Shaping a nanobody against MlaB

How does a binder cover exposed hydrophobic side chains while also satisfying the charged groups beside them? That is the problem posed by this largely helical site on MlaB, an intermembrane phospholipid transport protein from Haemophilus influenzae.

Here is the target: MLNWDLQKNNDKITLFLFGELSRSTLLPMWQQRGVFLSASTLDKTIVEWNLSDLQHIDSAGFAALCDFLRECQKLNKTVRLVYPPKQLLTLADLFGLSDWIANFI

And here is our starting nanobody: EVQLVESGGGLVQPGGSLTLSCAASGFTSPIAFMAWYRQAPGKKRELVAFITLFGSTIYMDSVKGRFTISRDNAKNSVYLQMNSLRAEDTAVYYCAALDLDQDLFSWGQGTLVTVSS

Structure prediction before any mutation:
């Protein structure tokens, strides 16, 4: 099961991911990406993705996360990943994207 | 039977250009991403450019502004336009793809790019 939440603070927006981001769970969040990745929703310069409660991620989930991060970059945001699980770092290494992912940590 | 077939490699002078092509066949589900990797002699294989099903592109810093990845979903093909080539770009270039139903990369056999005067 995947859940997500968006919170606005003084200087940043934090997107929280909970549970599992995978081929079996990502579709509802993906379908709503036009809402939570819009310029009107992301109205702070810092966008932080908090993964502290993300318990599982697979290759399809990693691909979706990369799309989310790149879309935030296209909006000229300072993008951060906090509490990346080991599985994410292992997937980044498998895809040869470790240096790219490190830019957000 | 999944197949990835690269073409377009060859010998080119510094400052020159090449277009690499990769045709994918045999996939039974959507391809989540396609990518170009390269491996120079004595080096590990490294990512060059990455494109997702949804069109997001990621480039290694050393090729930004010189290389462009693109994708034709109707043909299940990915391309790498390489401009302003340098000797350091000499490598075997591999096409890679991962569909939504598989956990393993599918790889092509590679195409050699040599940048030499």

Numbering runs sequentially along each chain, without an antibody scheme. Every structure is predicted, and every effect is computed from the modelled interface rather than measured.

At the outset, binder residues F33, Y37 and F105 gather around target F95, while the binder's L47, F50 and I58 meet target L97. In CDR2, T52 and S56 hydrogen-bond to target D67, and in CDR3, D103 forms a salt bridge with target R23. We compare each variant with the parent sequence, meaning the best design so far.

1. I58Y, in CDR2, is slightly disfavored by the calculation. Isoleucine touches target L97 and W100; tyrosine keeps W100 but trades L97 for R70. The pose shifts, bringing new CDR1 contacts but breaking the hydrogen bond from binder T52 to target D67, and the losses seem to narrowly outweigh the gains.

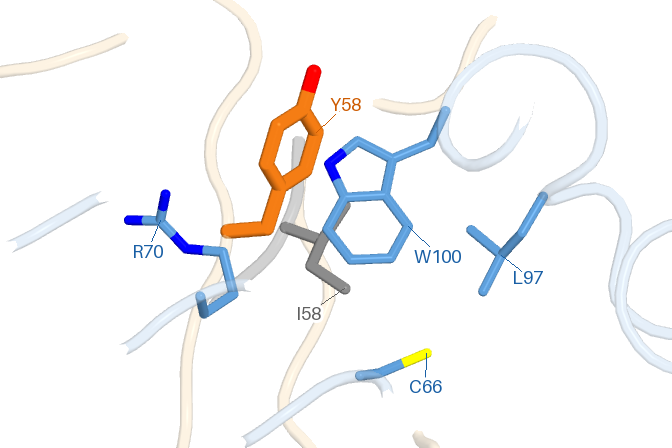
I58Y near target R70, L97 and W100, with the old side chain gray, the new one orange and target residues blue. Each close-up shows one of several predicted models, with close polar atoms joined by dashes; a bond that most other predictions lack is treated as absent in the text.

2. F33M and S56H together leave the ranking about the same. Methionine keeps target F95 and adds A63, while histidine hydrogen-bonds to target E71 as well as D67. Binder D103 loses its salt bridge, perhaps offsetting those gains. We keep the starting sequence.

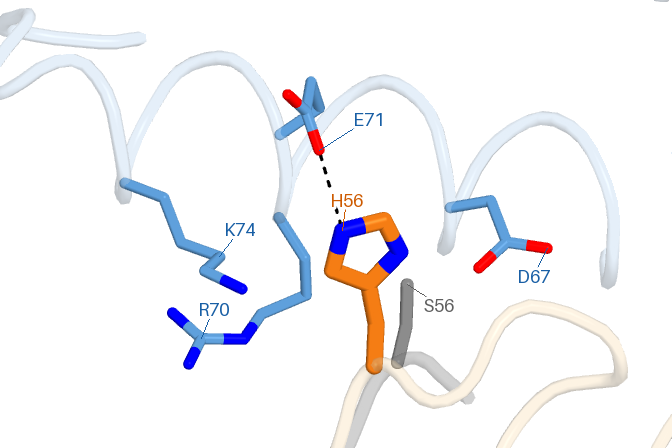
S56H beside target D67, R70, E71 and K74.

3. The pair A32L and F105L is computed to be favorable. In CDR1, leucine reaches target A60 where alanine had no steady partner, and in CDR3, leucine preserves the contact with target F95. Added hydrophobic contact is a plausible reason, though we cannot credit either replacement alone. Both enter the parent sequence.

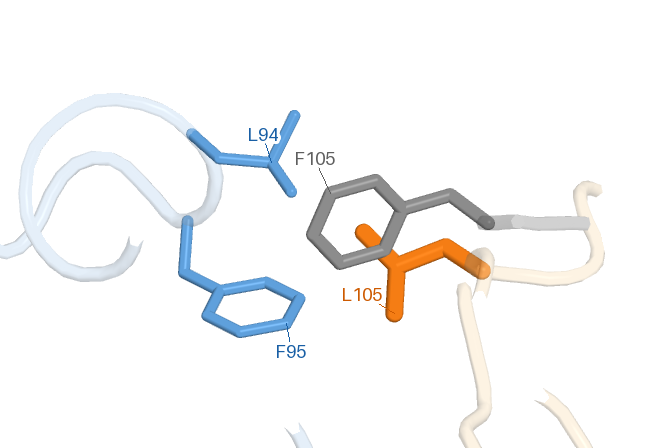
F105L beside target L94 and F95.

4. I58A is predicted to be severely damaging. Isoleucine lies against target L97 and W100, and with alanine the binder can no longer be placed reliably. Presumably a methyl group is too small to cover this hydrophobic patch.

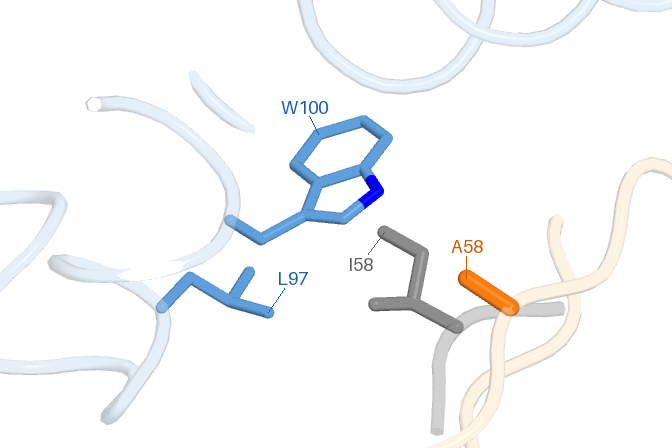
I58A with target L97 and W100.

5. Q102Y, in CDR3, is expected to hurt. The glutamine's backbone hydrogen-bonds to target R23, whereas tyrosine finds no lasting partner, and neighboring D103 loses its salt bridge to that arginine. The bulky ring may unsettle the loop.

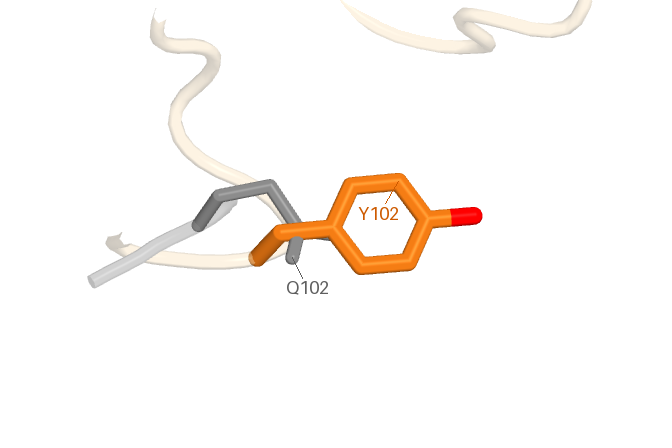
Q102Y, with the old binder laid onto the new pose and no target residue close enough to draw.

6. At the same position, Q102V is predicted to be tolerated, with little change. Valine also gives up the backbone bond to target R23, but binder D103 retains its salt bridge, suggesting that the backbone bond alone is dispensable. Glutamine stays.

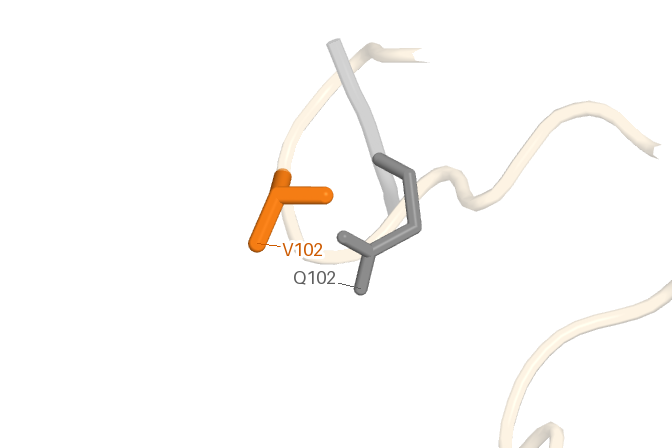
Q102V, with the old binder overlaid on the new pose and no target residue within drawing range.

7. I58M ranks worse. Methionine holds target W100 and reaches R70 but lets go of L97. Although binder F33 and F50 pick up contacts, a flexible chain may fill this spot less well than branched isoleucine, which remains.

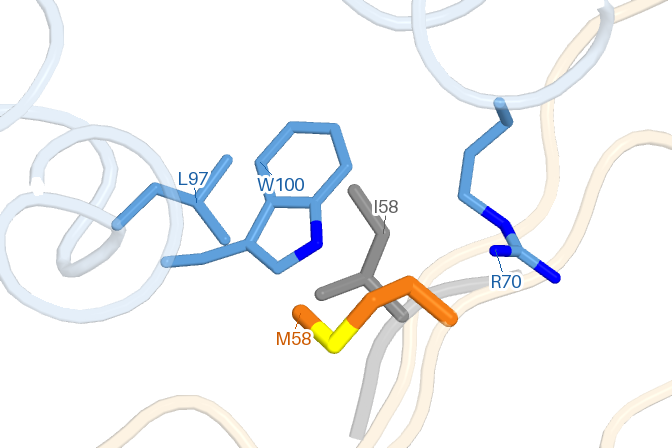
I58M among target R70, L97 and W100.

8. The calculation is essentially indifferent to F33L, in CDR1. Phenylalanine touches target A63 and F95, and leucine keeps only F95, which apparently suffices in this setting. We do not carry it forward.

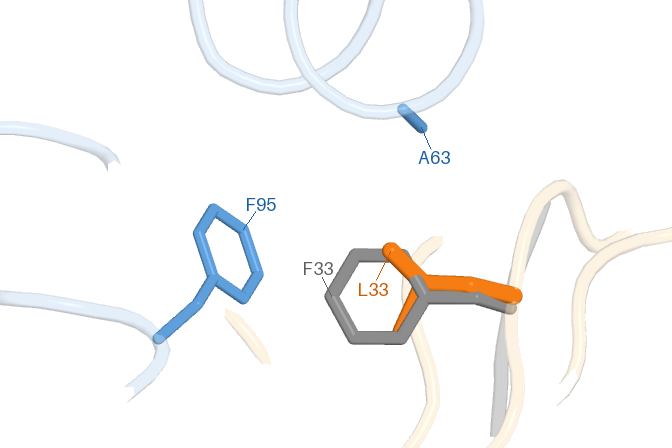
F33L next to target A63 and F95.

9. T57W, in CDR2, is computed to be unfavorable. Either residue hydrogen-bonds to target R70 through its backbone, so the indole adds no contact of its own. Next door, binder I58 exchanges target L97 for R70, an indirect change that may explain the cost.

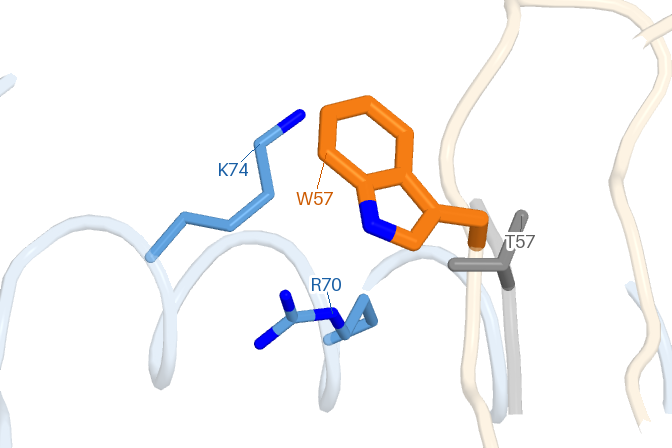
T57W near target R70 and K74.

10. I58Y, now on the parent sequence carrying L32 and L105, is favored by the calculation. This time tyrosine adds target R70 while keeping both L97 and W100, and binder F50 also gains R70 and W100. An aromatic ring suits the flat faces of arginine and tryptophan, but our comparisons suggest that this pays when L97 stays covered. Y58 is carried forward.

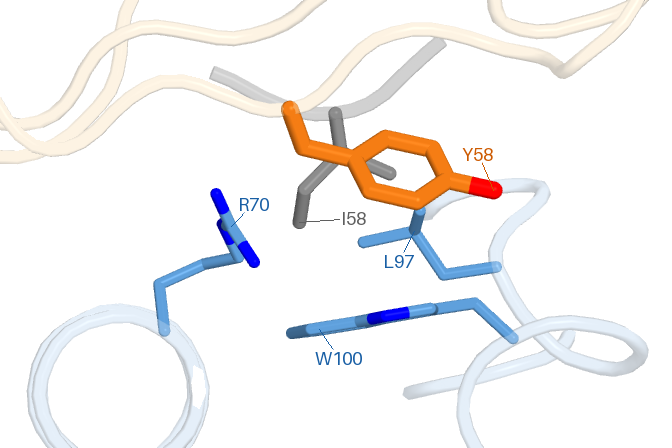
I58Y with target R70, L97 and W100.

11. Q102S is expected to help. In the current parent sequence, the glutamine's backbone bonds to target S59; with serine, that bond goes to target R23. Since these are main-chain contacts, a small polar residue may simply let the loop settle better than glutamine, valine or tyrosine does. We keep S102.

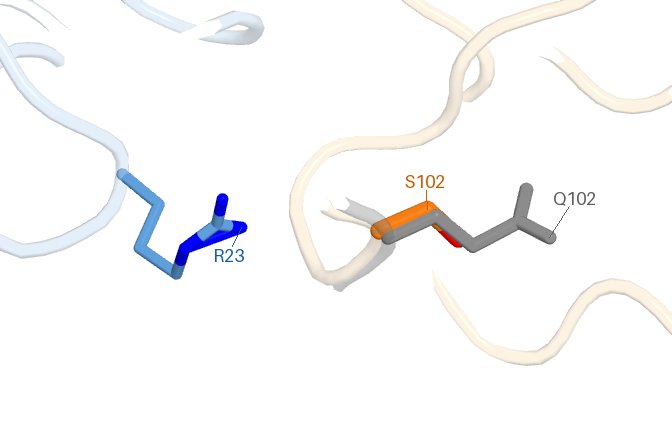
Q102S beside target R23.

12. F33L, made on this updated parent sequence, is strongly disfavored. Phenylalanine now spans target F95 and L97, and with leucine the prediction yields no dependable arrangement of the complex. The same replacement was neutral earlier, so the ring seems to have become more important as its surroundings changed. F33 stays.

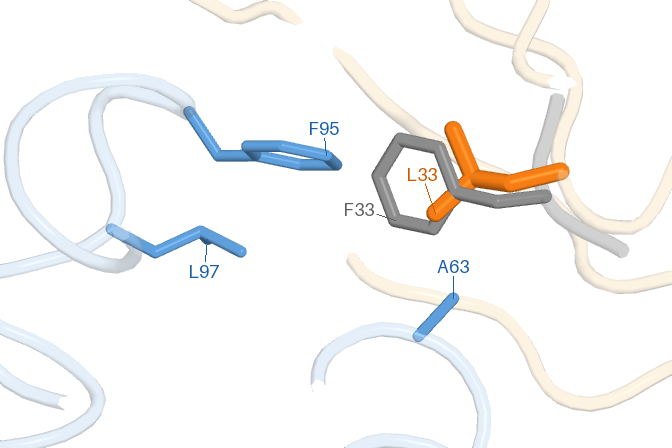
F33L with target A63, F95 and L97.

13. L32Y ranks about level with the parent sequence. Tyrosine keeps target A60 and swaps W30 for L26. Binder F54 finds new partners, while binder Y37 and Y58 lose their packing against target F95 and L97, respectively. These changes may cancel, and leucine is retained.

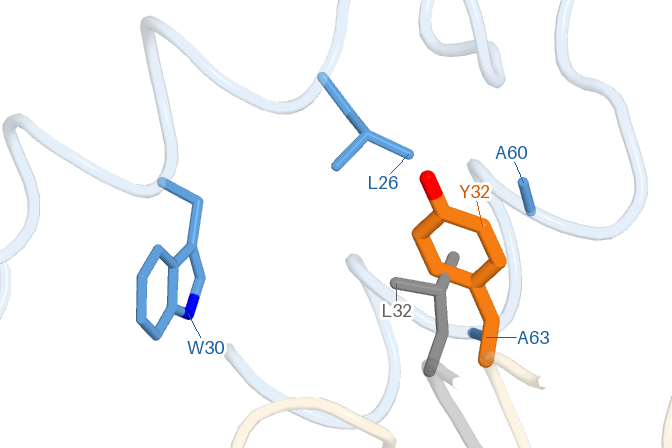
L32Y among target L26, W30, A60 and A63.

14. F54G, in CDR2, is predicted to be highly advantageous. Phenylalanine rests against target R33, whereas glycine only grazes target W30, R33 and D67. Those contacts do not explain the gain. Perhaps removing the ring relieves crowding, or glycine's backbone freedom lets the loop turn more comfortably. G54 is adopted.

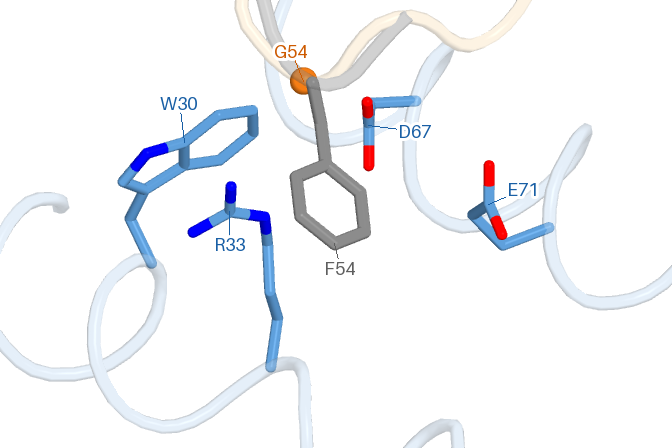
F54G near target W30, R33, D67 and E71.

The best design overall combines A32L, F54G, I58Y, Q102S and F105L. It ranks far better than the start, and its interface is predicted with confidence.

Its sequence is: EVQLVESGGGLVQPGGSLTLSCAASGFTSPILFMAWYRQAPGKKRELVAFITLGGSTYYMDSVKGRFTISRDNAKNSVYLQMNSLRAEDTAVYYCAALDLDSDLLSWGQGTLVTVSS

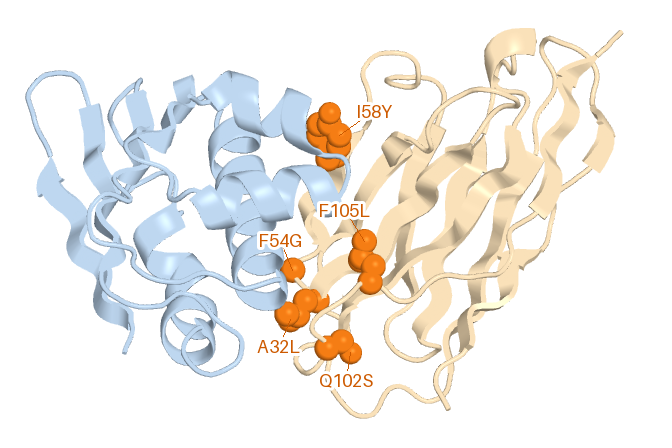
The whole final complex, with the target pale blue, the binder pale orange and side chains that differ from the start as orange spheres.

So what does this target want? The predictions favor hydrophobic cover over target F95, L97 and W100, supplied by aromatic binder residues F33, Y37, F50 and Y58, with leucines at 47 and 105. Another leucine, at binder position 32, meets target A60.

Around that patch, they favor polar partners for the charges. The hydroxyl-bearing binder residues T52 and S56 bond to target D67, the backbone of binder T57 meets target R70, and binder D103 pairs with target R23, supported by backbone bonds from CDR3. Small residues do best at two loop positions of the binder: glycine at 54 and serine at 102.

The predictions argue against alanine or methionine at binder position 58, and against the large rings tried at 54, 57 and 102. They also warn against shrinking F33 once it reaches target L97. As binder positions 33 and 58 both show, a replacement's predicted value depends on the sequence around it.